# Shaping a nanobody against a DUF6455 protein

A tyrosine on a helix stands amid greasy and charged neighbours at this site on the DUF6455 domain-containing protein of Yoonia sediminilitoris. Our binder is a nanobody, numbered sequentially rather than by an antibody scheme.

Target: MKPMGEPRKHYWQVLKMANATGTPLQAAFEDGDLGSADFADLITKCQRCPQPEKCSVILDRVRKLPDTPDFCPNRETYARLRRQA

Starting nanobody: QVQLQESGGGLVQAGGSLRLSCAASGTRSIIVEMGWYRQAPGKEREFVATIYITGSTDYADSVKGRFTISRDNAKNTVYLQMNSLKPEDTAVYYCAVILLLNTIRLYWGQGTQVTVSS

Folding the sequences together gives this model.
């Protein structure tokens, strides 16, 4: 059996954080506000998160957040995408 | 509905090379992974290689050093360059993609036959 690749965990983290903060990733991609390179960047930054365990705990406990946590390296990107929606 | 178009399979002598292609169409969603699996008669489908949207790759141990996966994000196409082919590489090769919709979903191609003769 092939072991799960490290990037796949971060797909889930990015998707969960976007959903929790109301960040419209799919619409942004469709509208051109988020390209493939931009999405790769979200994943790369999430892989380098300074508090990945804290992020996992938060996302396991809540479905909605009023804003992206301060430690999240993608915080500014999520905020920008919400404003562009 | 995403559609996967595989090509490049065929018959080749041992030691030869083939290049498989798989083009994804019919989706406006982000394709976060593209990869290849294979299935020989009477065996379970096994992982061959995957390439992530970040550009990083993973390979099965049995193909490392012989196979190279690459993708063209503009064309939503994944390639598998297969060198130094062995009879044990004979299988149906399936393209697989993972889309990021409102969740993460795996989709399979129909498969392309690769036959490596002695």
């Amino acid at each position: 059996m092939k072991p799960m690749g490290e990037p796949r965990k971060h797909y889930w983290q990015v998707l969960k954080m976007a959903n929790a903060t109301g960040t419209p990733l799919q619409a942004a991609f469709e509208d051109g506000d988020l390209g493939s390179a931009d999405f790769a960047d979200l994943i790369t930054k999430c892989q380098r998160c300074p508090q990945p365990e804290k992020c996992s705990v938060i996302l396991d406990r809540v479905r909605k957040l009023p804003d992206t946590p301060d430690f999240c390296p993608n915080r500014e990107t999520y905020a920008r995408l919400r404003r562009q929606a | 509905q995403v559609q996967l178009q595989e090509s490049g399979g065929g018959l080749v002598q041992a030691g030869g090379s083939l290049r498989l292609s798989c083009a994804a169409s019919g989706t406006r969603s982000i394709i976060v992974e593209m990869g290849w699996y294979r299935q020989a008669p009477g065996k379970e489908r096994e992982f061959v290689a995957t390439i992530y949207i970040t550009g990083s790759t993973d390979y099965a141990d049995s193909v490392k050093g012989r196979f190279t996966i690459s993708r063209d994000n503009a064309k939503n196409t994944v390639y598998l360059q297969m060198n130094s082919l062995k009879p044990e590489d004979t299988a149906v090769y399936y393209c697989a993609v993972i889309l990021l919709l409102n969740t993460i979903r795996l989709y399979w191609g129909q498969g392309t036959q690769v036959t490596v003769s002695s």

All structures and outcomes here come from comparing computed models, and none is measured.

That tyrosine is the target's Y11, which initially meets the binder's V32, E33 and I104. Nearby, the binder's I30, I53 and L100 gather around target F39. Each mutant is built on the baseline, the best design so far, and compared with it.

## R28Y

Q: Is R28Y likely to hurt the interaction with the target?

A: No, it probably stays about the same, and we keep the baseline. In CDR1, R28 forms a salt bridge with target E30 and a backbone hydrogen bond with target Q26. Tyrosine gives up both and only grazes target F29, while binder L101 gains contact with Q26. The salt bridge seems dispensable.

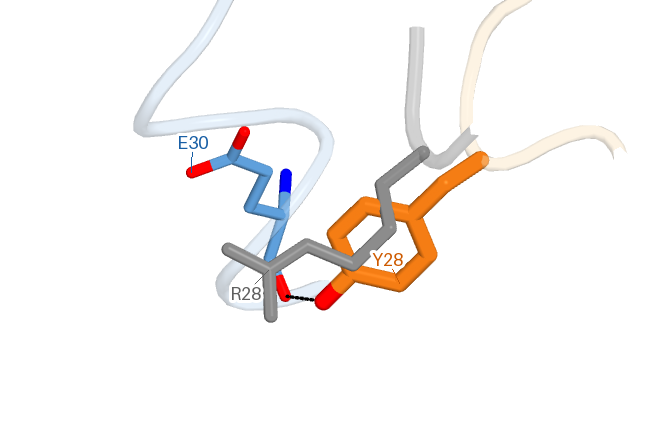
R28Y beside target E30, with the old side chain gray, the new one orange and target residues blue. These views use one predicted model apiece and draw its polar contacts as dashes; a bond that most other predictions lack is treated as absent in the text.

## E33D + I53V + L100T

Q: Is E33D + I53V + L100T predicted to be a poorer binder than the baseline?

A: No, an equivalent one, and it is not adopted. In CDR1, the shorter D33 keeps the salt bridge to target R8 but stops leaning on Y11. V53 in CDR2 loses target F39, and T100 in CDR3 trades target L15 and F39 for a backbone hydrogen bond with Y11. New contacts from binder I30 and Y52 may offset these losses.

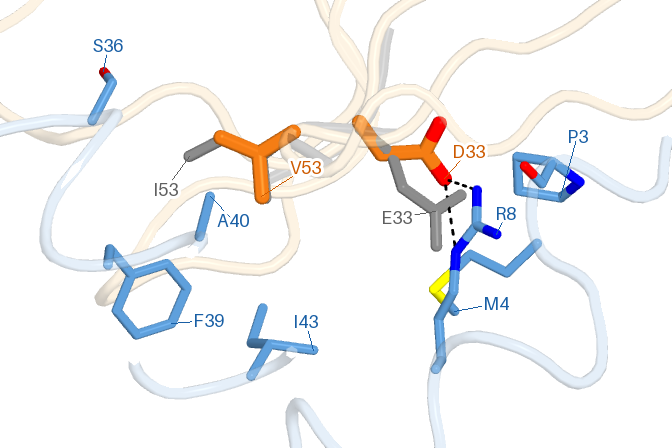
I53V and E33D with target residues including R8, S36, F39 and A40.

## I30V

Q: Claim: I30V and the baseline are expected to bind about equally. True or false?

A: True, and I30 stays. Valine is a carbon smaller, yet from this CDR1 position it still reaches the target's F29 and F39. Either branched hydrophobic side chain appears to suit these rings.

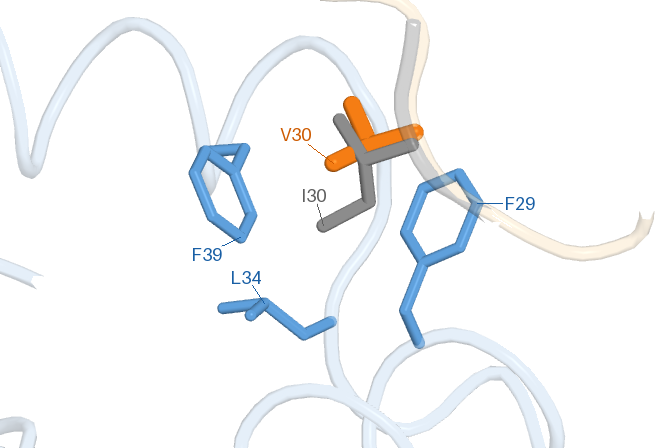
I30V with target F29, L34 and F39.

## S29R + V32P + Y52S

Q: True or false: S29R + V32P + Y52S is predicted to bind less tightly than the baseline.

A: True, so we set it aside. In the baseline, S29 hydrogen-bonds to target Q26, V32 rests against target Y11 and F39, and Y52 in CDR2 meets target K2 and P7. The mutant cannot be placed reliably. Proline might disturb the CDR1 backbone, which hydrogen-bonds to Y11, but any of the mutations could be responsible.

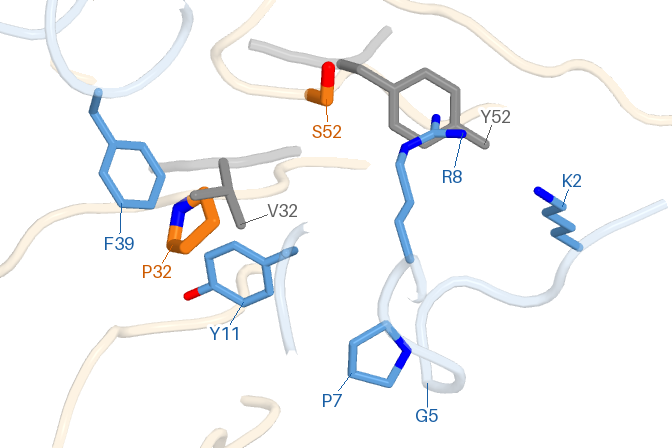
Y52S and V32P with target residues including K2, P7, Y11 and F39.

## R28Y + L101R + T103L

Q: Is R28Y + L101R + T103L predicted to be the better binder here?

A: Yes, and it becomes the baseline. In CDR3, T103 only skims the target's W12 and L15, whereas leucine settles against both and Y11. R101, like the leucine before it, just brushes target Q26. Y28 keeps the backbone hydrogen bond to Q26 but loses target E30. Since R28Y alone is neutral, better hydrophobic packing at 103 is a plausible explanation, though it is not isolated.

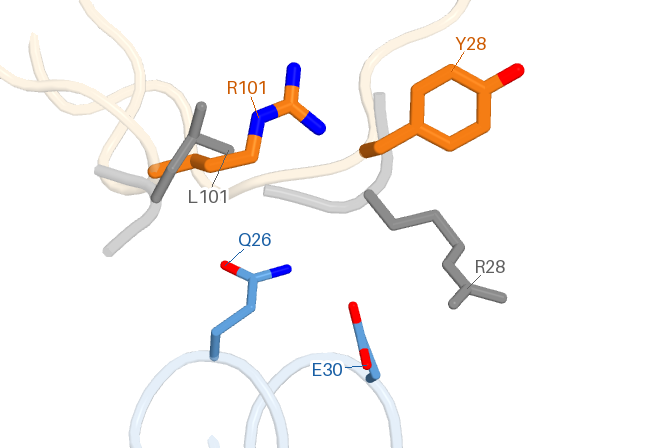
R28Y and L101R with target Q26 and E30.

## L103R

Q: Would you expect L103R to hurt the interaction?

A: Yes, it likely does, and leucine stays. Its close fit against target Y11, W12 and L15 dwindles to a glancing touch on the last two. A long, charged side chain probably suits this greasy helix face poorly.

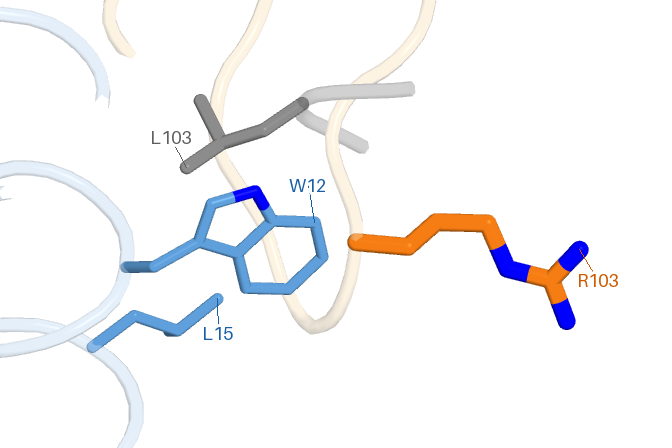
L103R with target W12 and L15, the old binder laid onto the new pose.

## Y52W

Q: Is Y52W modelled as a poorer binder than the baseline?

A: Yes, a far poorer one, and it is dropped. Binder Y52 lies against the target's P7, but with tryptophan no dependable arrangement emerges. The larger ring may lack room beside this target loop.

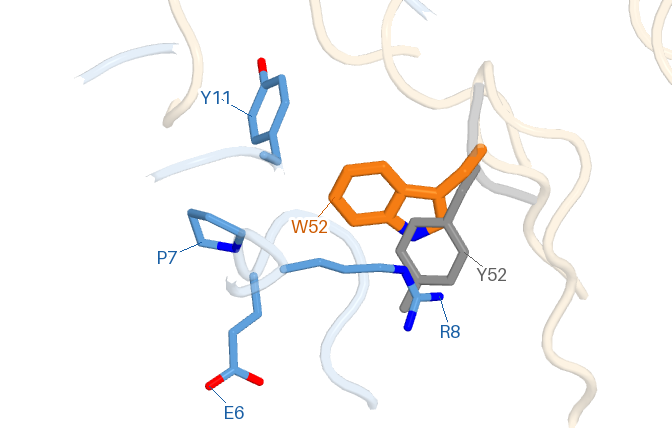
Y52W with target E6, P7, R8 and Y11.

## Y52V

Q: Claim: Y52V and the baseline are predicted to bind about equally. True or false?

A: False; the mutant is predicted to bind far better and takes over as the baseline. Valine keeps target P7 and adds Y11 as the nanobody repositions. Binder T54 gains target A40, R101 closes on Q26, and L100 swaps L15 for L25, although V32 loses its backbone hydrogen bond. Together with Y52W, this suggests that a compact side chain lets the whole binder seat better.

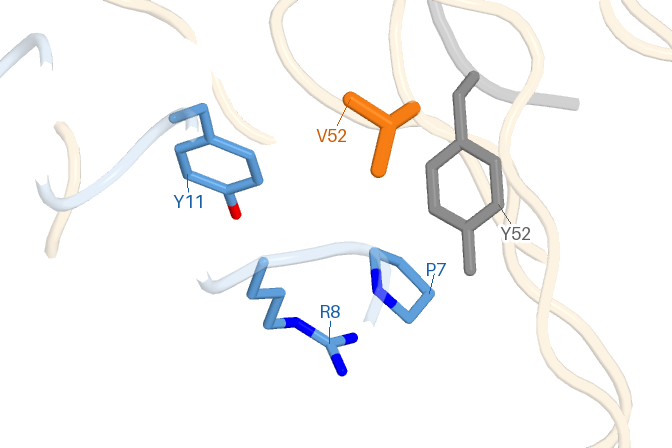
Y52V with target P7, R8 and Y11.

## E33P

Q: True or false: E33P is expected to bind less tightly than the baseline.

A: True, by a wide margin, so E33 remains. The glutamate forms a salt bridge with target R8 and a hydrogen bond with Y11. Proline can make neither and also constrains the backbone, which may be why the model finds no trustworthy placement.

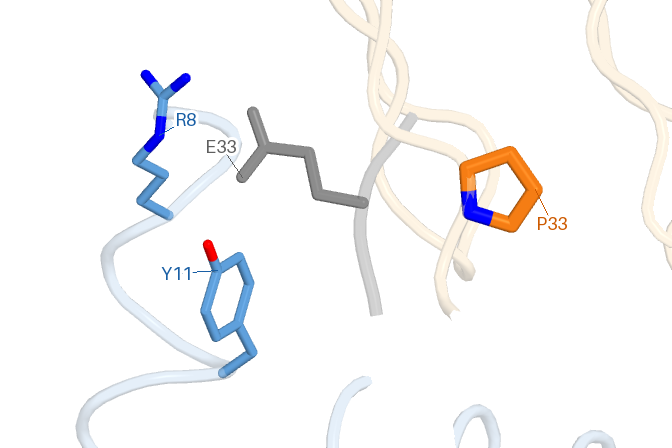
E33P with target R8 and Y11, the mutant laid onto the earlier design's pose.

## L103V

Q: Does L103V come out as the better binder in the prediction?

A: Yes, and it is carried forward. Since the repositioning, L103 leans only on target L15, while valine fits against both W12 and L15. Binder V52 lets go of target P7, but E33 gains a salt bridge with K9, a hydrogen bond to the G5 backbone and contact with the Y11 side chain. The shorter hydrophobic residue may allow a closer fit beyond its own patch.

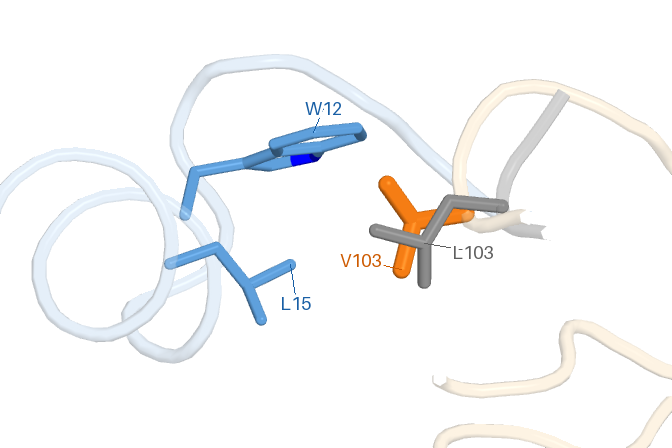
L103V with target W12 and L15.

## E33F

Q: Is E33F likely to weaken the interaction?

A: Yes, it is predicted to do so severely, and the baseline stands. E33 now lies against target M4 and makes polar links to G5, K9 and Y11. Phenylalanine offers bulk without charge or hydrogen bonding, and leaves the complex uncertain. With aspartate tolerated in an earlier combination and proline not, this position seems to need an acid.

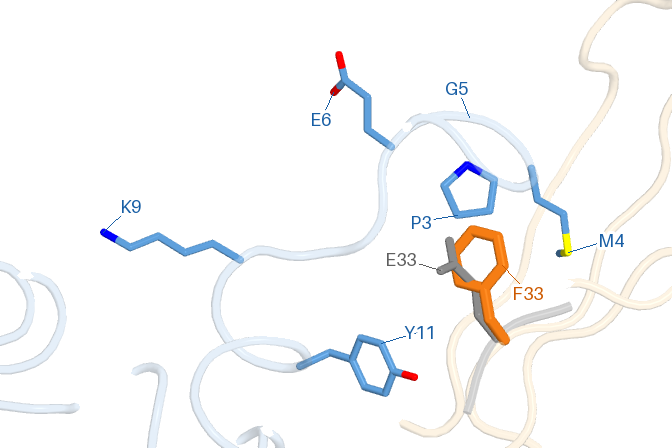
E33F with target residues including M4, G5, K9 and Y11.

## Y28T

Q: Is Y28T a poorer predicted binder than the baseline?

A: Yes, far poorer, so we keep tyrosine. Both residues make the same backbone hydrogen bond with target Q26, so local contacts do not explain the drop. Elsewhere, binder E33 loses target G5 and K9, and R101 gains a salt bridge with E30. Perhaps a large residue, tyrosine or the original arginine, helps hold CDR1 in shape.

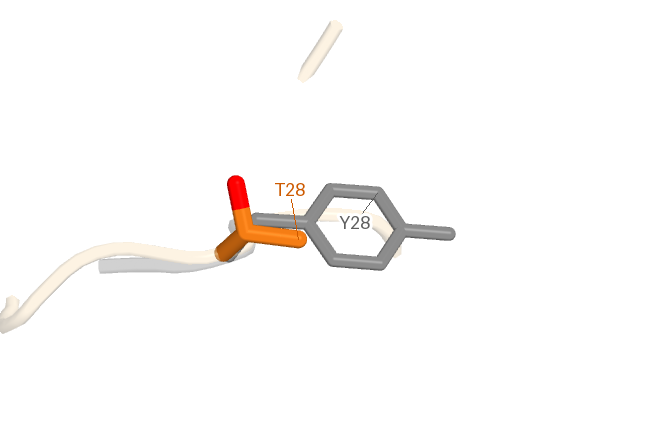
Y28T, with no target residue close enough to be drawn.

## G35D

Q: Claim: G35D and the baseline bind about equally in the model. True or false?

A: False; the mutant is predicted to bind far worse and is discarded. The binder's G35, in CDR1, sits lightly by target M4. Aspartate makes a salt bridge with target R8, but the nanobody moves, separating E33 from target M4 and Y28 from target Q26. Glycine probably leaves room for the methionine, an advantage the new charge pair cannot replace.

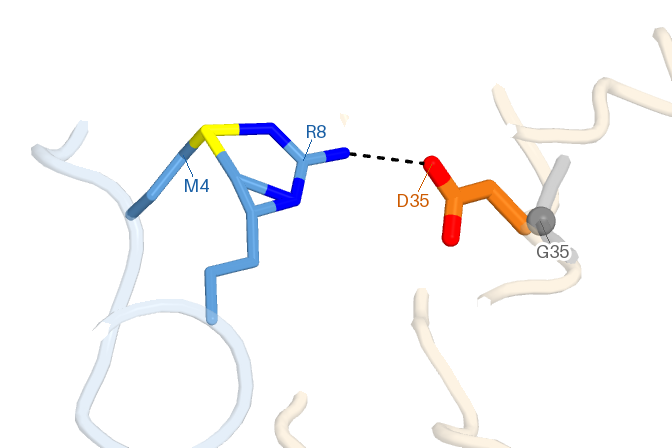
G35D with target M4 and R8.

## I53V + D58N + A96M

Q: True or false: I53V + D58N + A96M is predicted to bind less tightly than the baseline.

A: True, much less tightly, and none is kept. V53 again loses target F39. In CDR2, D58 holds target M1 and K2, including a hydrogen bond to the K2 backbone, while N58 only skims M4 and G5. In CDR3, A96 touches target M4, but M96 finds no consistent partner. The binder shifts, and E33 loses target M4, G5 and K9. A disturbed grip on the target's N-terminus is a likely cause, though no single mutation can be blamed.

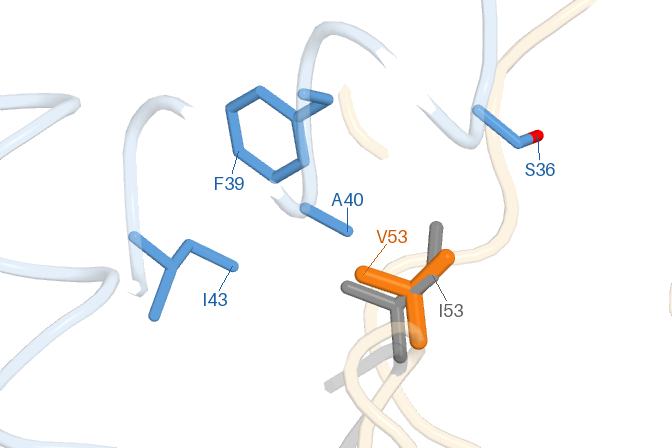
I53V with target S36, F39, A40 and I43.

## S29Y + V32L + L106F

Q: Is S29Y + V32L + L106F predicted to bind better than the baseline?

A: No, far worse, and the baseline is unchanged. Y29 gives up serine's hydrogen bond to target Q26, and F106 in CDR3 scarcely reaches the target M4 that leucine lies against. L32 keeps target Y11 and F39 and regains the backbone hydrogen bond, while binder I30 loses target L34 and S36. The added bulk may unsettle the fit, but the individual effects are unknown.

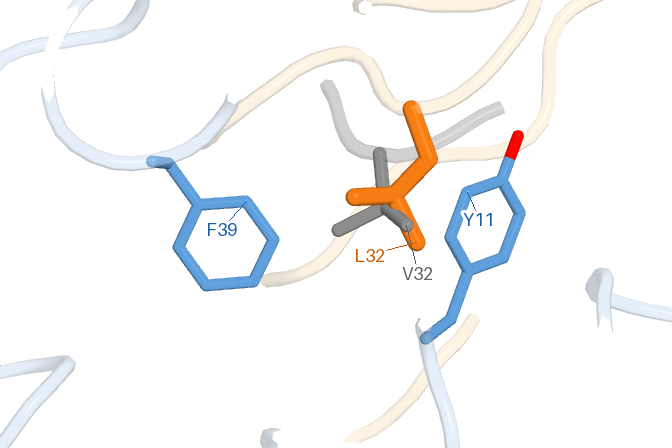
V32L with target Y11 and F39.

## T50S + I53W + I98P

Q: Should we expect T50S + I53W + I98P to harm the interaction?

A: Yes, heavily, so it is not adopted. In the baseline, T50 in CDR2 grazes target K2, M4 and K9, I53 fits against target S36, F39 and A40, and I98 in CDR3 touches target M4. The mutant yields no credible complex. Tryptophan could crowd the target helix, or proline could distort CDR3, and this mutant cannot separate the two.

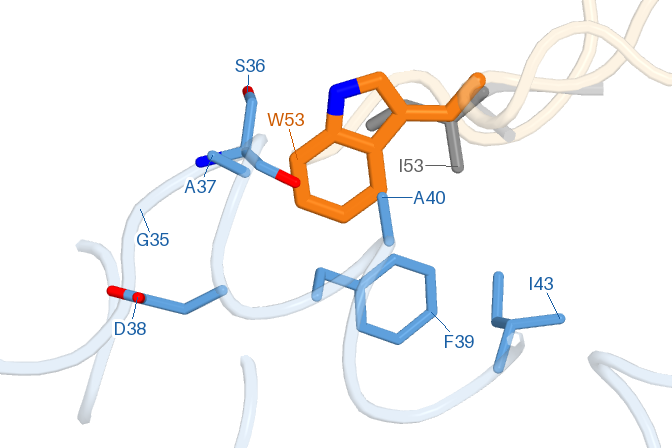
I53W with target residues including S36, F39 and A40, the mutant laid onto the earlier design's pose.

## The resulting design

The best design is the baseline set by L103V. Relative to the start it carries R28Y + Y52V + L101R + T103V, and it is predicted to bind far better, with a confidently modelled interface.

Final nanobody: QVQLQESGGGLVQAGGSLRLSCAASGTYSIIVEMGWYRQAPGKEREFVATIVITGSTDYADSVKGRFTISRDNAKNTVYLQMNSLKPEDTAVYYCAVILLRNVIRLYWGQGTQVTVSS

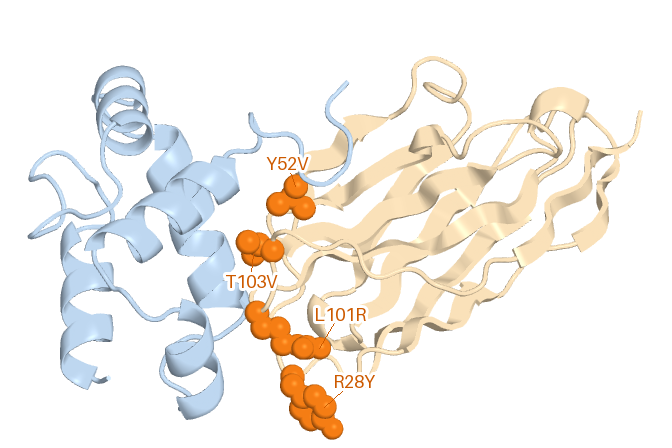
The final complex, with the target pale blue, the binder pale orange and side chains that differ from the start as orange spheres.

## What this target wants

The predictions favor compact hydrophobic side chains against the target's helices. Binder V52 meets target Y11, and V103 meets W12 and L15. Binder I30, V32, I53 and L100 surround target F39, with valine also tolerated at 30.

At the target's N-terminal loop, they favor an acid at binder position 33, where glutamate links target G5, K9 and Y11. Target M4 is cradled by binder Y37, A96, I98 and L106, with glycine at 35 apparently leaving it room, while binder F47 and D58 hold the start of the target chain. Across the site, binder Y28, S29 and R101 hydrogen-bond to target Q26.

The models argue against aromatic bulk at binder position 52, arginine at 103, proline or phenylalanine at 33, aspartate at 35 and threonine at 28. An added salt bridge is no guarantee of improvement, since the predictions seem to depend more on how the whole nanobody sits.